The starting design was an antibody Fv for which no reliable pose emerged on its target, the GAT domain of Target of Myb protein 1 from Dictyostelium discoideum. All structures and outcomes described here were computed, not measured.

Target sequence: SSSQPIKNQEISSIKGSTSVFNEMISFLNVEDEDPQENDLIKELFETCKQSQIRVKEMIESGSTNERDLNVLLKLNDEINNALNDHEACIK

Starting Fv: VH: EVQLVQSGAEVKKPGESLKISCKGSGYSFTHNIIGWVRQMPGKGLEWMGIINISKSIIRYSPSFQGQVTISADKSITTAYLQWSSLKASDTAMYYCARYEIGDTPTMRYWGQGTLVTVSS VL: DIVMTQTPLSSPVTLGQPASISCRSSQSGFALLGWKLLSWLQQRPGQPPRLLIYKASTRASGVPDRFSGSGAGTDFTLKISRVEAEDVGVYYCMQGSLELTTFGGGTKVEIK

In silico complex, binder last:
Amino acid sequence: SSSQPIKNQEISSIKGSTSVFNEMISFLNVEDEDPQENDLIKELFETCKQSQIRVKEMIESGSTNERDLNVLLKLNDEINNALNDHEACIK
Amino acid sequence: EVQLVQSGAEVKKPGESLKISCKGSGYSFTHNIIGWVRQMPGKGLEWMGIINISKSIIRYSPSFQGQVTISADKSITTAYLQWSSLKASDTAMYYCARYEIGDTPTMRYWGQGTLVTVSS
Amino acid sequence: DIVMTQTPLSSPVTLGQPASISCRSSQSGFALLGWKLLSWLQQRPGQPPRLLIYKASTRASGVPDRFSGSGAGTDFTLKISRVEAEDVGVYYCMQGSLELTTFGGGTKVEIK
Repeated sequence: SSSQPIKNQEISSIKGSTSVFNEMISFLNVEDEDPQENDLIKELFETCKQSQIRVKEMIESGSTNERDLNVLLKLNDEINNALNDHEACIK
Repeated sequence: EVQLVQSGAEVKKPGESLKISCKGSGYSFTHNIIGWVRQMPGKGLEWMGIINISKSIIRYSPSFQGQVTISADKSITTAYLQWSSLKASDTAMYYCARYEIGDTPTMRYWGQGTLVTVSS
Repeated sequence: DIVMTQTPLSSPVTLGQPASISCRSSQSGFALLGWKLLSWLQQRPGQPPRLLIYKASTRASGVPDRFSGSGAGTDFTLKISRVEAEDVGVYYCMQGSLELTTFGGGTKVEIK
């Protein structure tokens, strides 16, 4: 009946790992390195995929207030952009 | 055999411009990712920013955004740190460091430092 | 942003005795990955910094085994099992990625 508050630690963790993922992808020279052979990038990709699922679950719960929903929608966009950039890097 | 060689010490007056350099030496076809670090006299290390020379991607620490310019000349594998108008508070040792990415980014190789003294 | 808090600020040590340096990161959001991004640097007097340890516990090439690192989450420790004269200097923890690198304030190790 009442909306559940977003766990700040979980959101902060998702933002942090997504940010590191984006940094690694943006600085990678694909001519010299294969992102699929980089252990940190592989771990960040899996984390980002799990974060995507988790954020979608939180959005779809329907119990989130408008402010927290806006935070989640922005985070969802950041996650999707990171995953798209990774896909383009693999080509 | 990988070395980073920085330009020599500088003595400047407030208001003057300055561009210092960090040249990589040793054979490499891998990308050069160079960070800049300030160390004020008697103080700790401060990260200023980073450049991927091959991709021409530059990022600044928020504390240094708009205060300095990081740039590079890809043809000679050299990174630069530049001020348009020096202040006395810019007196410091400036280090460049080359990141080694591997399975995690680390500041593996360090230049010898460039001492910049700004006084009237 | 990341704040890295080092303690102690100064560690005077008798030769041959151990030293222990602590580093705490304010960025709890990186708890699962923070150890991968945590390094320790040594700066001897008058010299540039030198990489000692990366990924919290992996010694860089040429670093003696008297140096060890440990920790996870937001709390990390550098230990010197038996301090030698050449270990005098300032030690910095460092955490971050390519865009978000932060140094601790430094710990001075000196021989008393």

Binder residues are marked HC (heavy chain) or LC (light chain) and numbered sequentially along each chain; unmarked residues belong to the target. Each design was made from the best one so far, called the parent sequence.

## Design 1

Swapping in LC G29D and LC E99S left the design level with the parent sequence by the score. One light-chain loop gained an acid and another lost one, but the pose remained too uncertain to interpret.

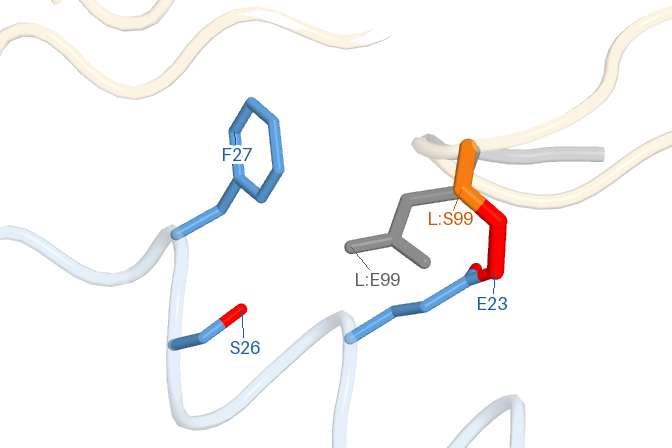
LC E99S is shown near E23, S26 and F27, with the old side chain gray, the new one orange and target residues blue. Each close-up shows one of several predicted models, with close polar atoms joined by dashes; the description keeps to bonds found in a majority of the models.

## Design 2

With HC R59D and LC L98I, the design underperformed in silico. The first swap reversed a charge and the second reshaped a hydrophobic side chain. Without a dependable pose, contacts could not explain the decline.

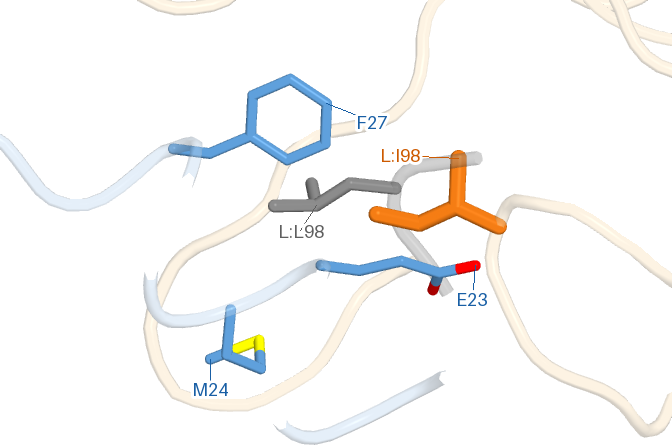
LC L98I is shown with target E23, M24 and F27.

## Design 3

The combination of HC T30K, HC N52M and LC G29Q was disfavored by the calculation. The Fv still had no settled placement, and the starting design remained the parent sequence.

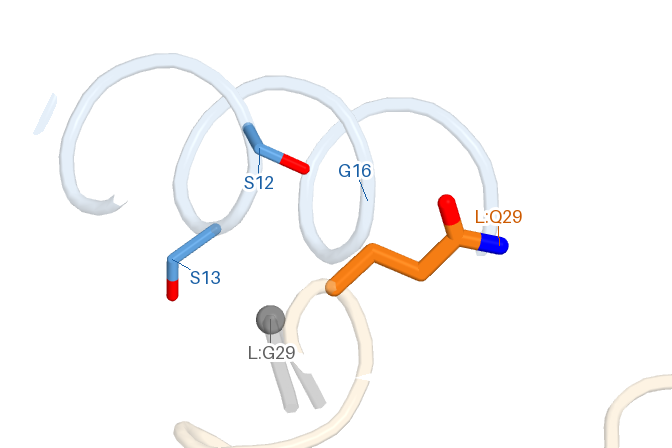
LC G29Q appears beside target S12, S13 and G16.

## Design 4

HC I101T, LC F30Y and LC A31G together outperformed the parent sequence in silico and were carried forward. A credible pose appeared. In CDR-H3, HC T101 hydrogen-bonded to E33, something an isoleucine side chain cannot do. In CDR-L1, LC Y30 rested against the helical residue V20, while LC G31 grazed S13. A hydroxyl may have suited the acidic target loop, though no swap was tested alone.

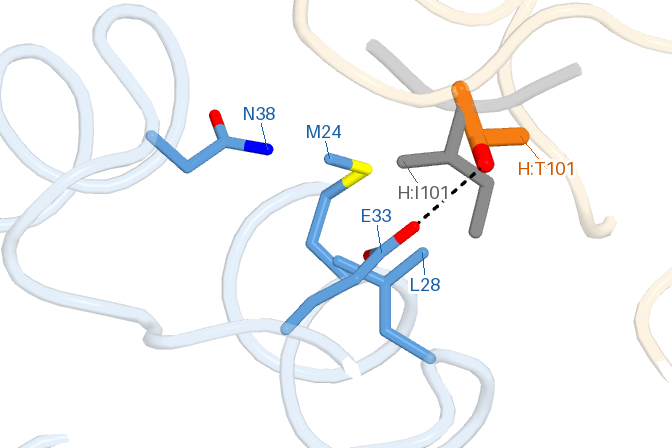
HC I101T is shown among target M24, L28, E33 and N38.

## Design 5

LC L33F with LC S97T left predicted binding essentially unchanged, and neither was kept. LC L33 had lain against E43 and L44; the larger ring also reached S17 and T47. LC T97 preserved the serine's hydrogen bond to E23 and added packing there. Meanwhile, HC I33 and HC I50 lost contact with F27, which may have offset the gains.

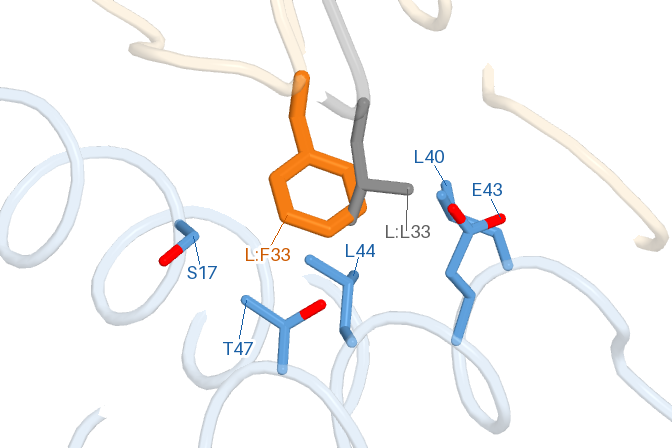
LC L33F appears with target S17, L40, E43, L44 and T47.

## Design 6

The calculation showed no real preference between the parent sequence and a design with HC F29S, LC G29N and LC S97T, so these were dropped. HC position 29 had no lasting target contact either way. LC G29 had shared a backbone hydrogen bond with G16, which asparagine only brushed. LC T97 kept the bond to E23 and touched V20, while CDR-H1 gained bonds to D32. Gains and losses apparently balanced.

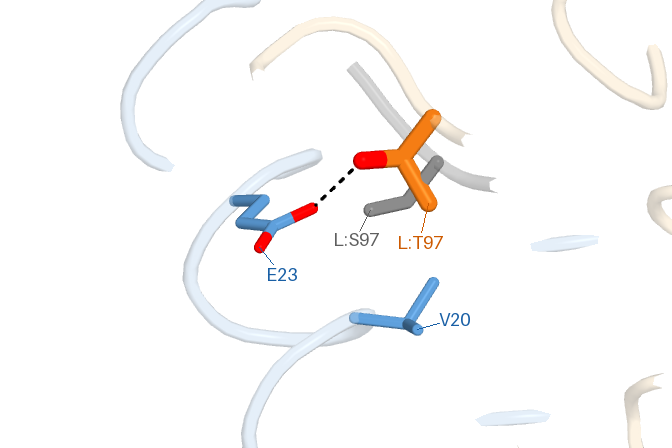
LC S97T is shown beside target V20 and E23.

## Design 7

HC N52H and LC Y30F performed much like the parent sequence in silico and were not retained. Histidine reproduced the asparagine's packing against F27 and its hydrogen bond to that residue's backbone. Phenylalanine covered V20 as tyrosine had, suggesting that this contact depended on the ring more than the hydroxyl.

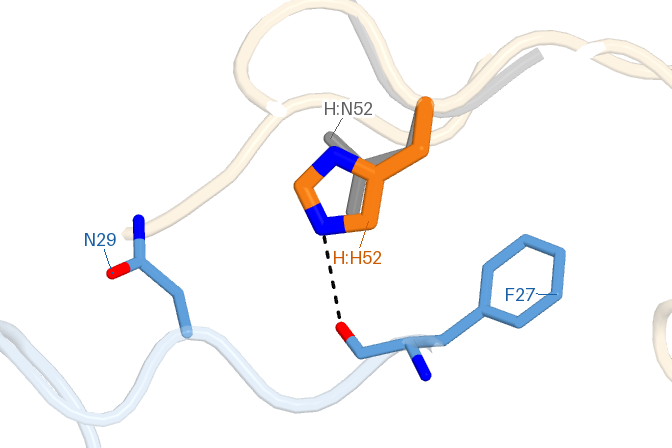
HC N52H appears with target F27 and N29.

## Design 8

Predicted binding was stronger with LC K36R and LC E99S, and both entered the parent sequence. Arginine maintained the lysine's salt bridge to E43 but packed against L40 instead of E43. LC E99 had held a negative charge close to E23; serine removed it while still hydrogen-bonding to that residue. Relief of repulsion plausibly helped, although the same swap had brought no evident gain in design 1, with a different partner and no settled pose.

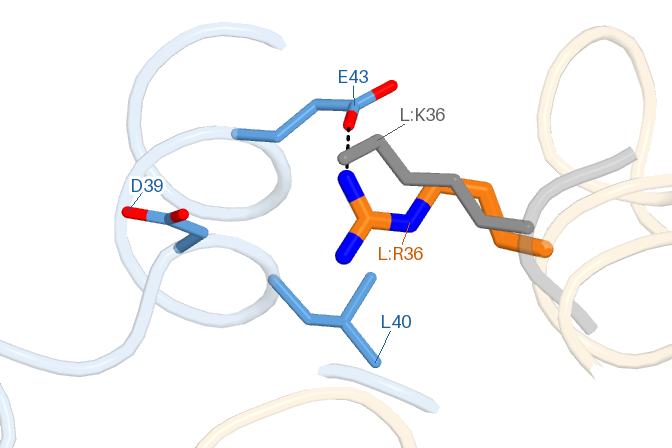
LC K36R is shown near target D39, L40 and E43.

## Design 9

A design carrying HC S54D, LC L32G and LC L33F was superior by the score and became the parent sequence. LC F33 extended the leucine's contacts with S17, E43 and L44 to include L40 and T47. LC G32 gave up a marginal contact with S13, and HC D54, like the serine, only skimmed N29. Elsewhere, HC R59 gained a hydrogen bond to S26. The ring's broader coverage of the helical surface may have contributed, but it had produced no net gain in design 5, so context probably mattered.

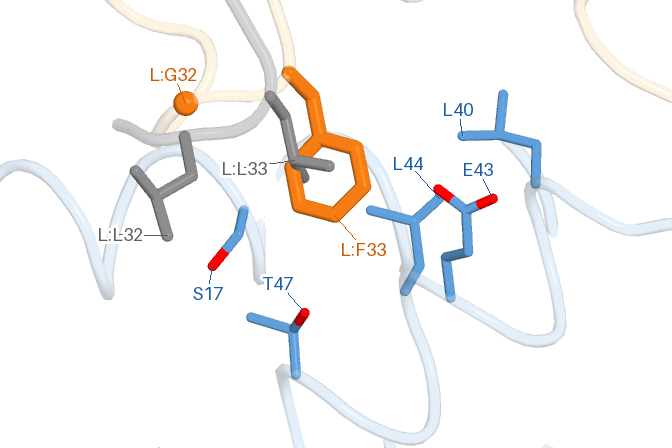
LC L33F and LC L32G appear with target S17, L40, E43, L44 and T47.

## Design 10

LC R36N paired with LC L98W gave weaker predicted binding and was set aside. The short, neutral asparagine still touched L40 but lost the salt bridge to E43. Tryptophan added M24 to the leucine's contacts with F27 and L28. Losing the charge pair was a likely cost, though a penalty from the bulky indole could not be excluded.

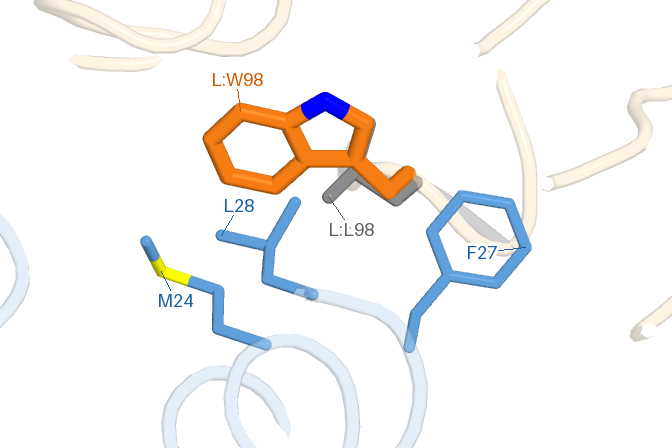
LC L98W is shown against target M24, F27 and L28.

## Design 11

Together, HC T101K and LC F33Q were heavily disfavored by the calculation. HC T101 had touched L28 and bonded through its backbone to N38; lysine engaged D32 and E33 instead. LC Q33 retained L40, E43 and L44 but no longer reached S17 or T47. A displaced CDR-H3 contact, a flexible polar group replacing the ring, or both could have been responsible. The parent sequence stood.

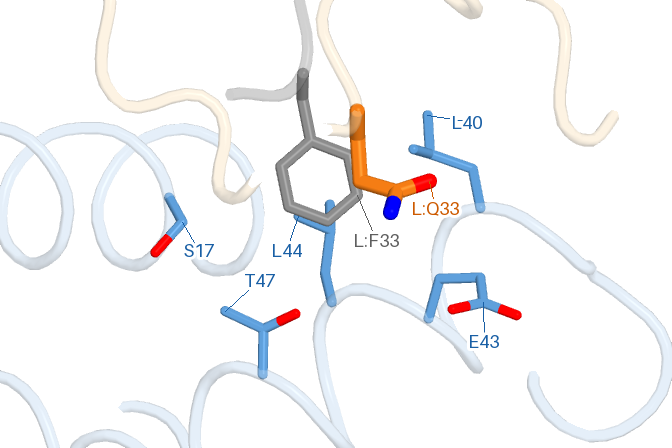
LC F33Q appears among target S17, L40, E43, L44 and T47.

## Design 12

HC G102K and HC T104S slightly outperformed the parent sequence in silico and were adopted. HC G102 had made only glancing contact with E37 and N38, whereas HC K102 bonded to N38 through its backbone, as did the neighboring HC D103. HC S104 stayed at the fringe of L40, like the threonine. The small gain may therefore have reflected loop positioning more than the added charge.

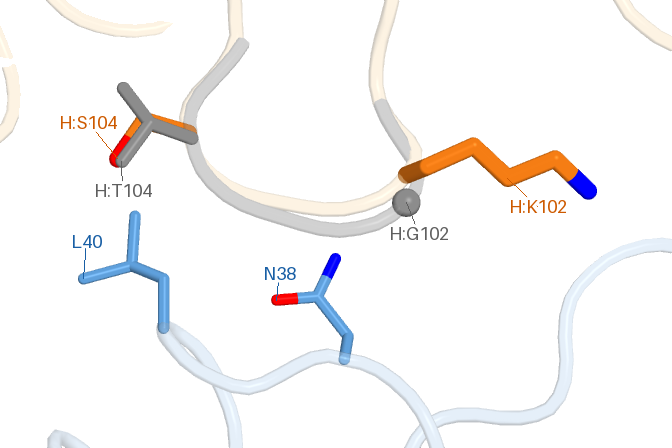
HC G102K and HC T104S are shown with target N38 and L40.

## Design 13

With LC R36K and LC L37I, the design was far inferior by the score and was discarded. Lysine kept both the L40 packing and the E43 salt bridge. LC L37 had rested on V20, but the beta-branched isoleucine lost that contact and scarcely reached L40. HC N52 and HC D54 also lost hydrogen bonds to N29. These changes suggested a shifted fit without fully explaining so large a drop.

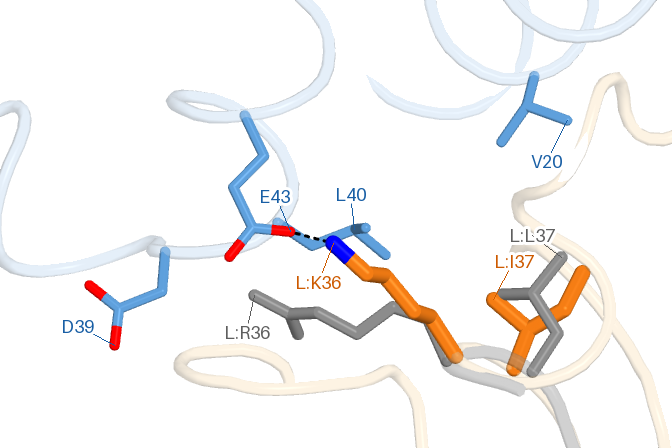
LC R36K and LC L37I appear near target V20, D39, L40 and E43.

## Design 14

The calculation slightly favored HC N52S with LC S97L, and both joined the parent sequence. HC S52 stayed against F27 but lacked the asparagine's hydrogen bonds to N29 and the F27 backbone. LC L97 traded a hydrogen bond to E23 for packing against V20 and E23, while LC S99 gained a backbone bond to E23. Added nonpolar contact may have just outweighed the lost polar bonds.

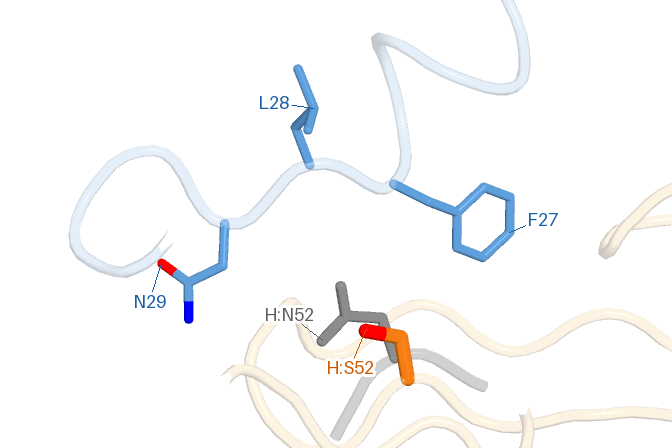
HC N52S is shown beside target F27, L28 and N29.

## Design 15

HC T30R, HC D54S and LC F33T underperformed in silico and were not kept. HC R30 replaced faint contacts with packing against D32 and E33 and a bond to the D32 backbone. HC S54 removed an acid near D32 and bonded to N29. Both looked chemically reasonable, but LC T33 retained only L44 from the ring's broad footprint, and HC I50 left F27. The lost packing probably dominated.

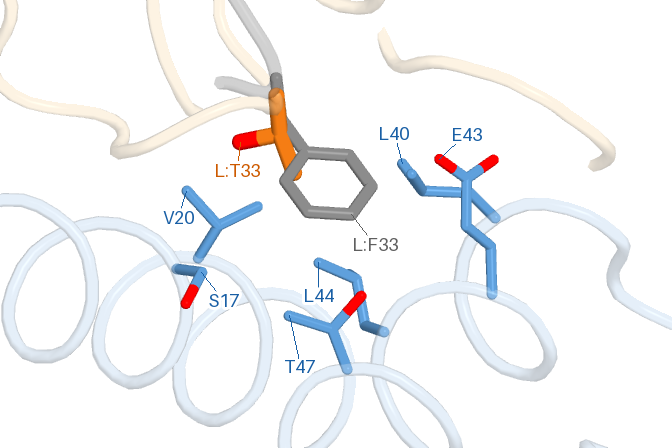
LC F33T appears with target S17, V20, L40, E43, L44 and T47.

## Final sequence

Design 14 was the best overall, far superior to the start by the score and with a confidently predicted interface. It carried HC N52S, HC S54D, HC I101T, HC G102K and HC T104S, along with LC F30Y, LC A31G, LC L32G, LC L33F, LC K36R, LC S97L and LC E99S.

Final Fv: VH: EVQLVQSGAEVKKPGESLKISCKGSGYSFTHNIIGWVRQMPGKGLEWMGIISIDKSIIRYSPSFQGQVTISADKSITTAYLQWSSLKASDTAMYYCARYETKDSPTMRYWGQGTLVTVSS VL: DIVMTQTPLSSPVTLGQPASISCRSSQSGYGGFGWRLLSWLQQRPGQPPRLLIYKASTRASGVPDRFSGSGAGTDFTLKISRVEAEDVGVYYCMQGLLSLTTFGGGTKVEIK

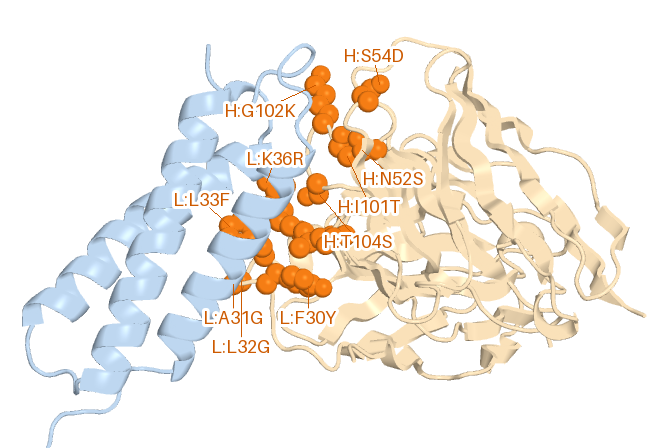
The whole final complex is shown with the target pale blue, the binder pale orange and side chains differing from the start as orange spheres.

## What the predictions favored

Because swaps always came in groups, these preferences were inferred. Along the target's helices, the predictions favored an aromatic ring at LC 33 spanning S17, L40, E43, L44 and T47, with arginine at LC 36 pairing with E43. V20 suited nonpolar cover from a ring at LC 30 and leucine at LC 97, while E23 suited a small, neutral hydrogen-bonding partner at LC 99.

F27 was covered by HC I50, HC S52, HC I57 and LC L98, and M24 by HC P105. CDR-H3 held N38 through the backbones of HC T101 and HC K102. HC D54 and HC D103 remained near target acids, so some like-charge proximity was tolerated.

The calculation disfavored designs that put a polar residue at LC 33, replaced LC R36, exchanged the leucines at LC 37 or LC 98, or placed lysine at HC 101, even when new contacts formed elsewhere.